Mutational analysis of a nanobody designed against a Chitinophaga DUF4440 protein

The target was a DUF4440 domain-containing protein from Chitinophaga.

Target sequence: MNLTATASSMIIDFHVDIAKWFRADESLSKDQLLQYFSADFHMEGPGGNTMGLSELAAWLPVAQGSRPDIVITIDKLEVFSTFHHTLAYYEEKQEMKDKTTVRRSSAVFRMEDGKLKWWQLKEEWI

Starting nanobody, numbered sequentially along its chain: QVQLQESGGGLVQAGGSLRLSCAASGNIRNLYFMGWYRQAPGKEREFVAGIRRDGTTKYADSVKGRFTISRDNAKNTVYLQMNSLKPEDTAVYYCAVFLRLNPNDPLQDIYWGQGTQVTVSS

Predicted starting complex, target first:
């Protein structure tokens, strides 16, 4: 398994999926979105708010359909593997009809039961 | 700090109705979403119904057509009208509010009420 290629695909695929969720694509389930993440997942958003997996799960119904015109672009993606973890840095641009934002993300992935999982994430506005 | 005060739970026979209310107070200027979740014994907490600041409502499939959520913005209070109640609706119902400090931040502070018991007897 090429862990850097796998993490790169997960980052791209998740942002395709979450954009569909924001646009209310009913072909996706909450469980499909949650499967990207470790049970021990922890993140810090660009406003300094923190969230674990249970908070993310509570948030997903609120987020569904909330940004019907969103386009998400991933740029400057760099992925590195160590013996125990896979690290990623990328920029995420969110475009809506009347607003554009960009954030820089630092992500840590680890292997759990033979599957690569999102373990930690930190986002900052840029 | 946000405080939530839930009321309106209780015991009702199947087919009956209850109305839950939840009043939010404290630092609530940026309130984005108010809603209801429920948790039956041995189950995970699940989404029931919610309403966004813009008035958009969302319902779990299991309650659509039976439950109606509404909001009084002047009182920062959310109401859940529960009609045609079934034994399967038995749970502790929790009010939840989501604050948004930045409108584009997908992460938000989540505040939970203490819960109110709803019991539907057959």

All structures and effects on binding were predicted computationally, and none was measured.

The first design, Y32F/L101F, came out far behind the starting nanobody in the prediction. Binder Y32, in CDR1, had rested against target V62, whereas L101, in CDR3, had no consistent partner. The mutant could not be placed reliably on the target, so the effect of removing a hydroxyl could not be separated from that of adding a ring. The starting sequence remained the working design.

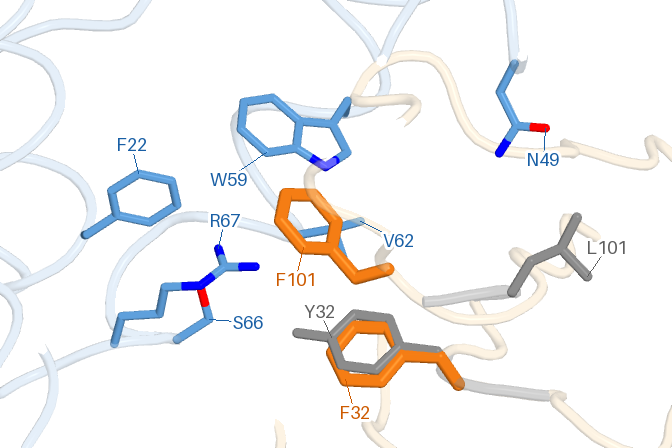
Y32F/L101F overlaid on the earlier pose, with old side chains in gray, new ones in orange and target residues, including W59, V62 and R67, in blue. In every panel, a dashed line is a polar contact in that particular model; the text counts only contacts that most of the models share.

R52Y/F98K was predicted to be severely damaging. Binder R52, in CDR2, had hydrogen-bonded to the backbone of target V62 and Q64, and binder F98 had lain against target W59 and V62. Tyrosine cannot reproduce arginine's several hydrogen-bond donors, and lysine brings charge to a nonpolar patch. Either could have been responsible, but no dependable pose was obtained.

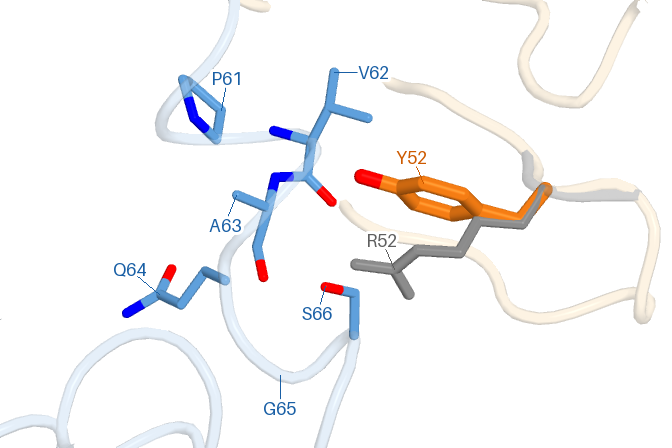
R52Y superimposed on the earlier pose, near target V62, Q64 and S66.

The single mutation F33L fell well behind in the prediction. The ring of binder F33 had contacted target V62, and with leucine in its place the binding mode became uncertain. Since leucine is also hydrophobic, the size or flat shape of the ring probably mattered.

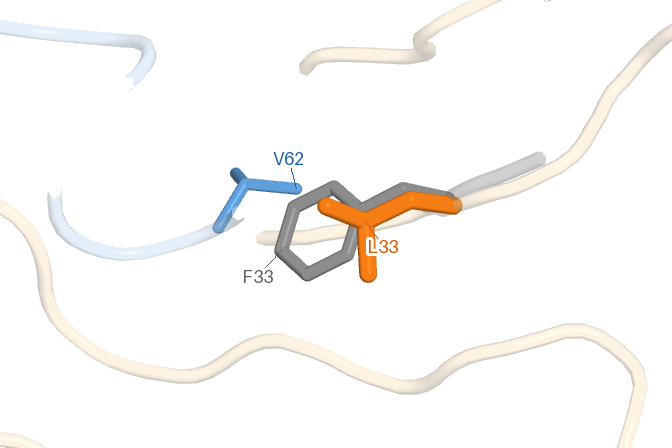
F33L overlaid on the earlier pose, beside target V62.

F98M/P103W was predicted to be damaging, though less severely. Methionine replaced the binder ring that had covered target W59 and V62, while tryptophan replaced a CDR3 proline that only grazed target R67 and K99. Lost aromatic packing and altered loop geometry were both plausible causes, although the modelled complex was too uncertain to distinguish them.

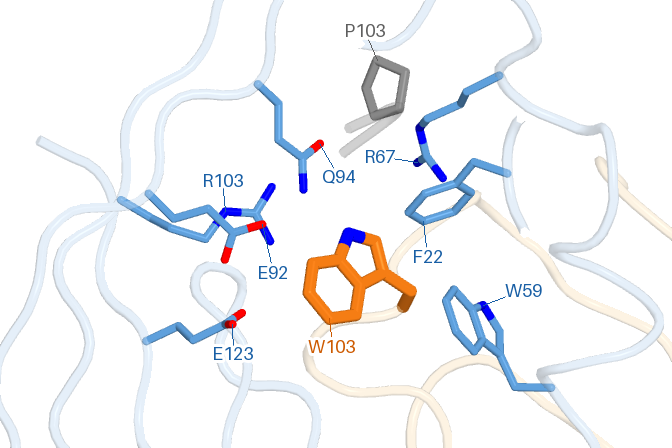
P103W placed on the earlier pose, among target F22, W59, R67 and R103.

The prediction put N102M/I110F far behind the working design. Binder N102 had sat against target W125, and binder I110 against target E55. Both CDR3 mutations added nonpolar bulk, in the second case beside an acidic residue, but without a credible pose the cause remained unresolved.

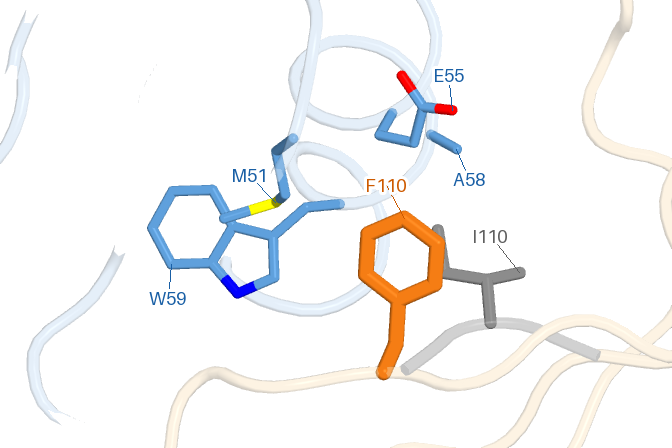
I110F with target M51, E55, A58 and W59.

R100N/D105M was predicted to be tolerated, with little net change, and was not carried forward. Binder N100 made no regular contact, but removed a positive charge from the vicinity of target R67. Binder D105 had touched target P46 and hydrogen-bonded to the G47 backbone, whereas methionine only brushed target R103. Relief of repulsion may have offset the lost contacts.

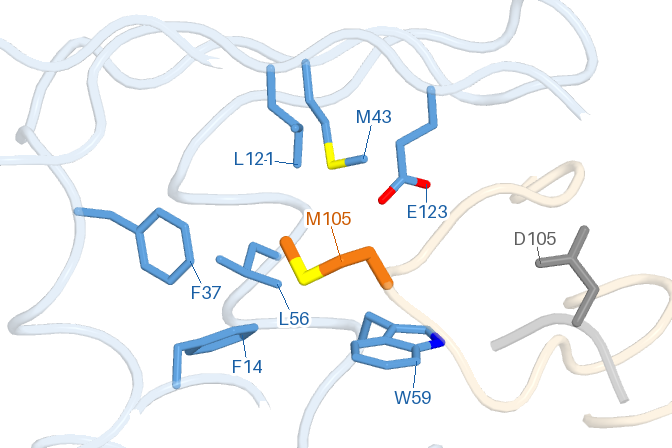
D105M, with the old binder overlaid on the new pose, near target M43, W59 and E123.

N104D/Q108H came out ahead in the prediction and became the working design. Binder N104 had contacted target K99 and T101 and used its backbone to hydrogen-bond to target R103. Aspartate stayed against K99 and formed a salt bridge with it. Binder residue 108 remained at the margin, near target N49, and binder R52 lost its bond to the target Q64 backbone. The new charge pair was a reasonable explanation, although this design did not separate the two mutations.

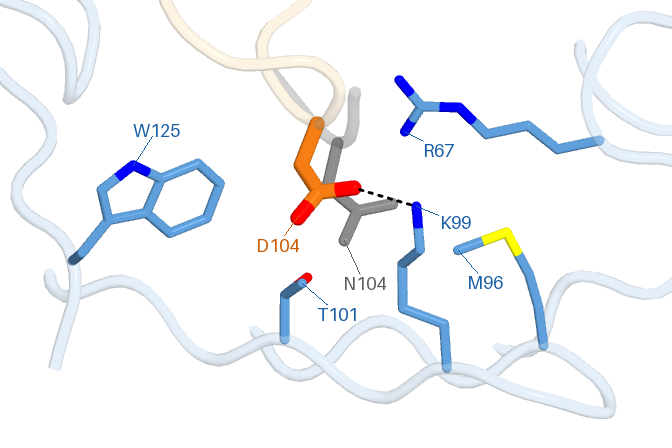
N104D with target K99, T101 and W125.

On this background, F33Y/D104H was predicted to be highly damaging. It added a hydroxyl to the binder ring facing the nonpolar target V62 and removed the carboxylate paired with target K99. Either change could have been costly, and the mutant had no well-defined position on the target.

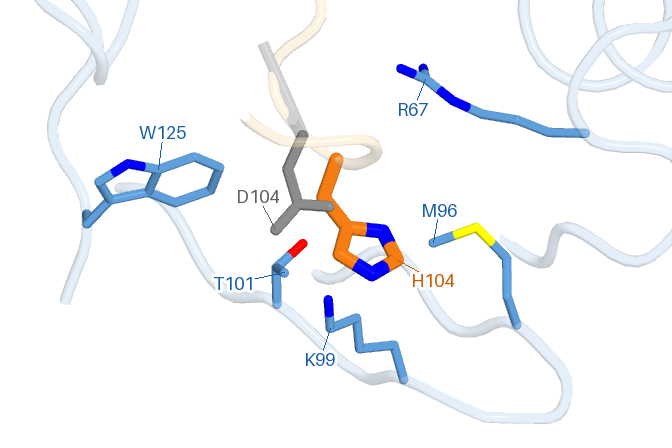
D104H with target M96, K99 and T101.

I110Q alone came out far ahead in the prediction and was retained. Isoleucine had simply leaned on target E55, whereas glutamine preserved that contact and added a hydrogen bond to the E55 backbone. Elsewhere, binder R52 regained its bond to the target Q64 backbone, binder K58 settled against Q64, and binder F98 reached target A58. An amide apparently suited this part of the target helix and may have helped to seat the wider interface.

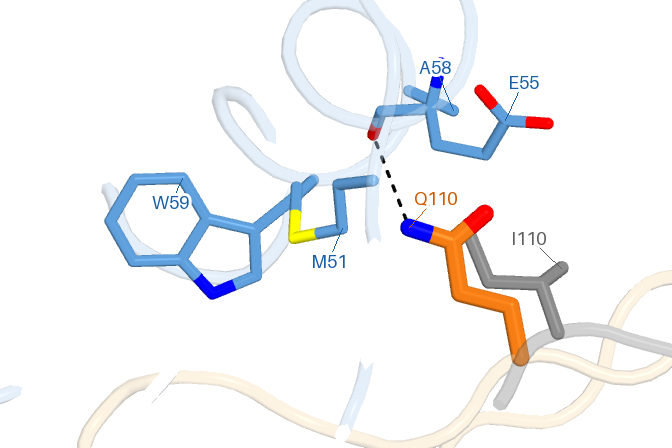
I110Q beside target M51, E55, A58 and W59.

H108F/Q110R finished about level with the working design in the prediction and was set aside. Binder H108, which by then hydrogen-bonded to target W59, gave way to a ring lying against W59 and V62. Binder R110 left target E55 for M51 and the T50 backbone. New contacts formed with target S66, but binder F98 lost target A58 and W59, and binder R52 lost its bond to V62. The gains and losses appeared to cancel.

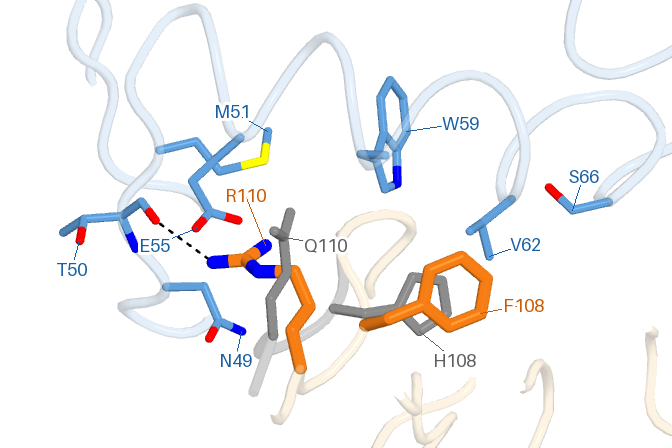
H108F/Q110R with target T50, M51, E55, W59 and V62.

P106Q/Q110K was predicted to be strongly damaging. Binder P106 had fitted against target F22 and R67. Glutamine kept the F22 contact and a backbone hydrogen bond to target W59, but leaned on W59 instead of R67. Binder K110 still touched target E55 without bonding to its backbone, and binder K58 and F98 lost packing along the target helix. The loss of proline's rigidity, of the bond at position 110, or of both could have accounted for the result.

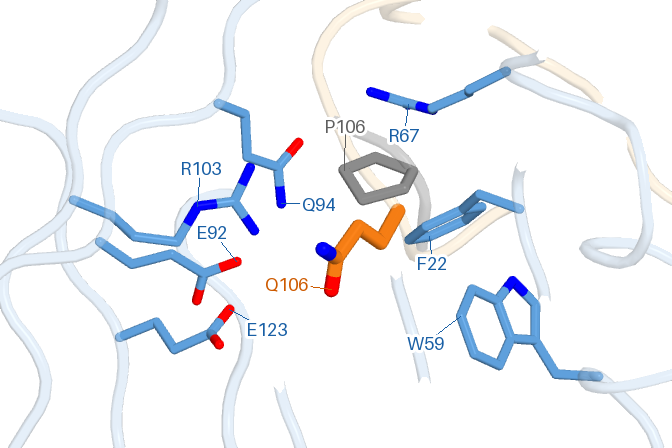
P106Q among target F22, W59, R67 and E123.

Y32D/D109K was predicted to be advantageous, and both mutations entered the working design. Binder D32 gave up the tyrosine's contact with target V62, and binder residue 109 only skimmed target N49 before and after. The neighbouring binder H108 gained a backbone hydrogen bond to N49 and packing against target W59, while binder K58 and F98 lost packing against target Q64 and W59, respectively. The contacts of the mutated residues did not explain the gain, which may have been indirect.

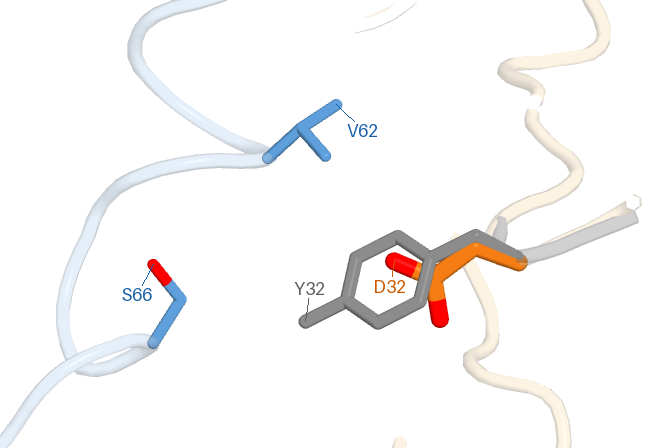
Y32D with target V62 and S66.

N102W/K109T came out behind in the prediction. Binder residue 102, by then only in glancing contact with target W125, met target G47 as a tryptophan, and binder T109 acquired a hydrogen bond to target N49. Both positions thus gained contacts, leaving the decline without an evident structural cause.

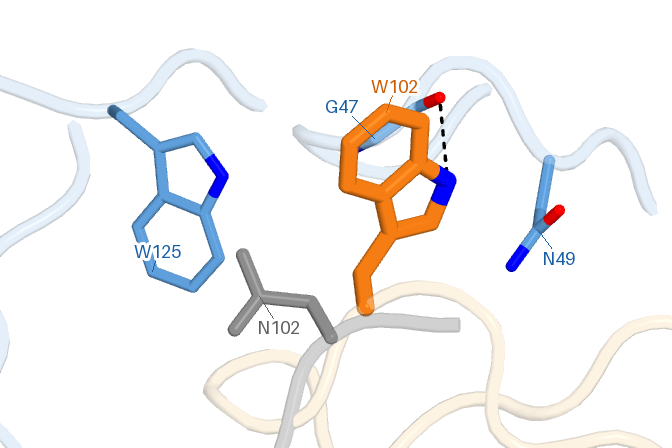
N102W with target G47, N49 and W125.

The reversion D104N was predicted to be very damaging. Binder D104 had paired with target K99 and touched T101, whereas asparagine turned to target R103 and W125 as the pose shifted. Binder L101 and N102 found new partners, but binder R52 lost its bond to the target V62 backbone and binder D105 left target P46. Because the two side chains are nearly equal in size, this single mutation pointed to the importance of the negative charge.

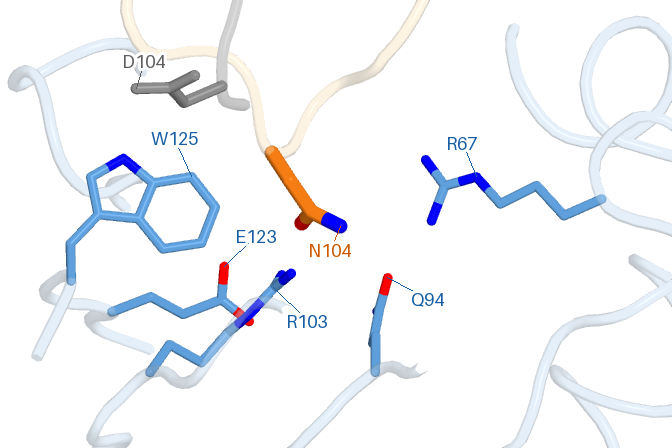
D104N, with the old binder superimposed on the new pose, near target R67, R103 and W125.

With D104F, the design dropped far behind in the prediction. The ring lay against target K99 but could not form the salt bridge, and binder R52 again lost its bond to target V62. Together with the asparagine variant, this suggested that neither neutral polarity nor nonpolar packing could substitute for the charge pair.

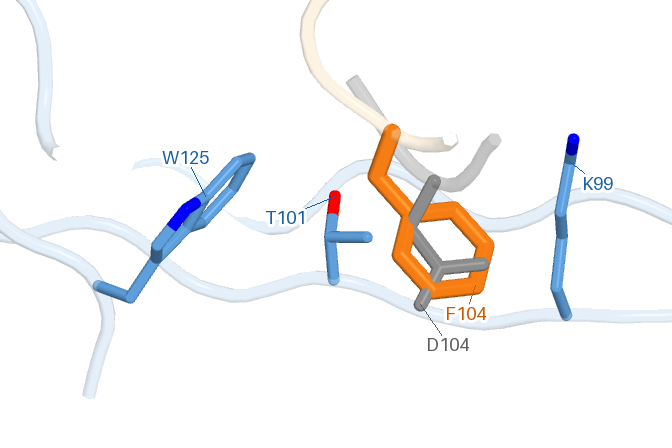
D104F beside target K99, T101 and W125.

F33Y/P106K was predicted to be heavily damaging. Binder Y33 still contacted target V62. Binder K106 kept its contacts with target F22 and W59 and formed salt bridges with target E92 and E123, but left R67 and approached the positive target R103. Binder D105 also lost contact with target W125. Repulsion, a looser loop or the added hydroxyl may have outweighed the new salt bridges.

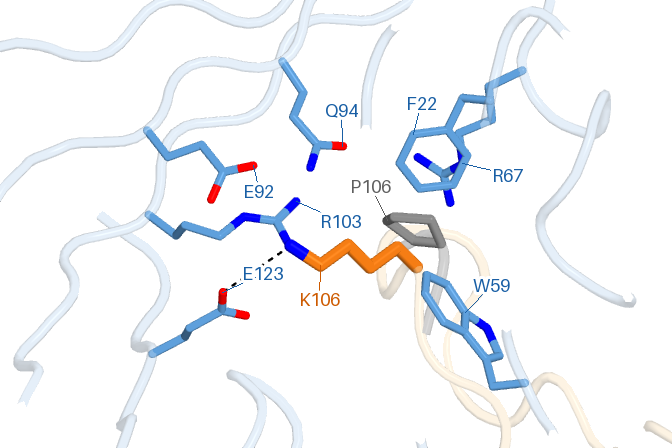
P106K among target F22, W59, E92, R103 and E123.

The best design overall carried Y32D/N104D/Q108H/D109K/I110Q. It came out far ahead of the starting nanobody in the prediction, and its interface was modelled with confidence.

Final sequence: QVQLQESGGGLVQAGGSLRLSCAASGNIRNLDFMGWYRQAPGKEREFVAGIRRDGTTKYADSVKGRFTISRDNAKNTVYLQMNSLKPEDTAVYYCAVFLRLNPDDPLHKQYWGQGTQVTVSS

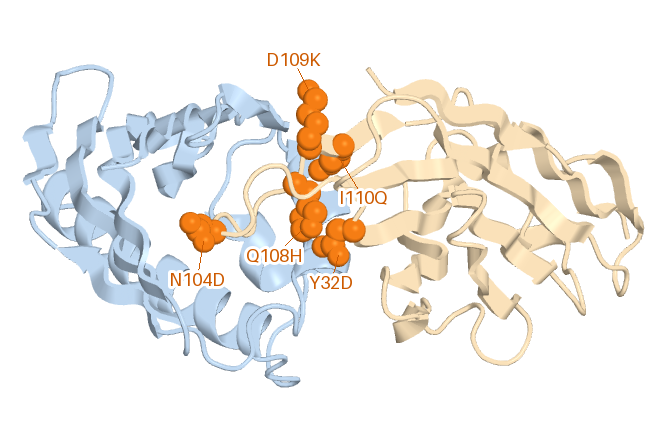
The whole final complex, with the target in pale blue, the binder in pale orange and side chains that differ from the start as orange spheres.

Taken together, the predictions favored a binder that covered the target's helical surface from A58 to V62 with aromatic side chains, supplied by F33, F98 and the framework residues Y37, F47 and W112. Binder R52 and K58 added hydrogen bonds around target V62 and Q64. Single mutations gave the clearest support for phenylalanine at binder position 33, aspartate at 104 opposite target K99, and glutamine at 110 bonded to the target E55 backbone. In the intervening loop, binder D105 paired with target R103, P106 fitted against target F22 and R67, and L107 and H108 engaged target W59, although their individual contributions were not isolated.

The predictions disfavored leucine at binder position 33 and loss of the charge at 104, as well as the paired mutations that replaced R52, F98 or P106. An aromatic residue at binder position 32 appeared dispensable. Additional contacts, even salt bridges, did not guarantee a predicted advantage, and the favored designs combined well-placed polar groups in CDR3 with retention of F33, F98 and the framework aromatics.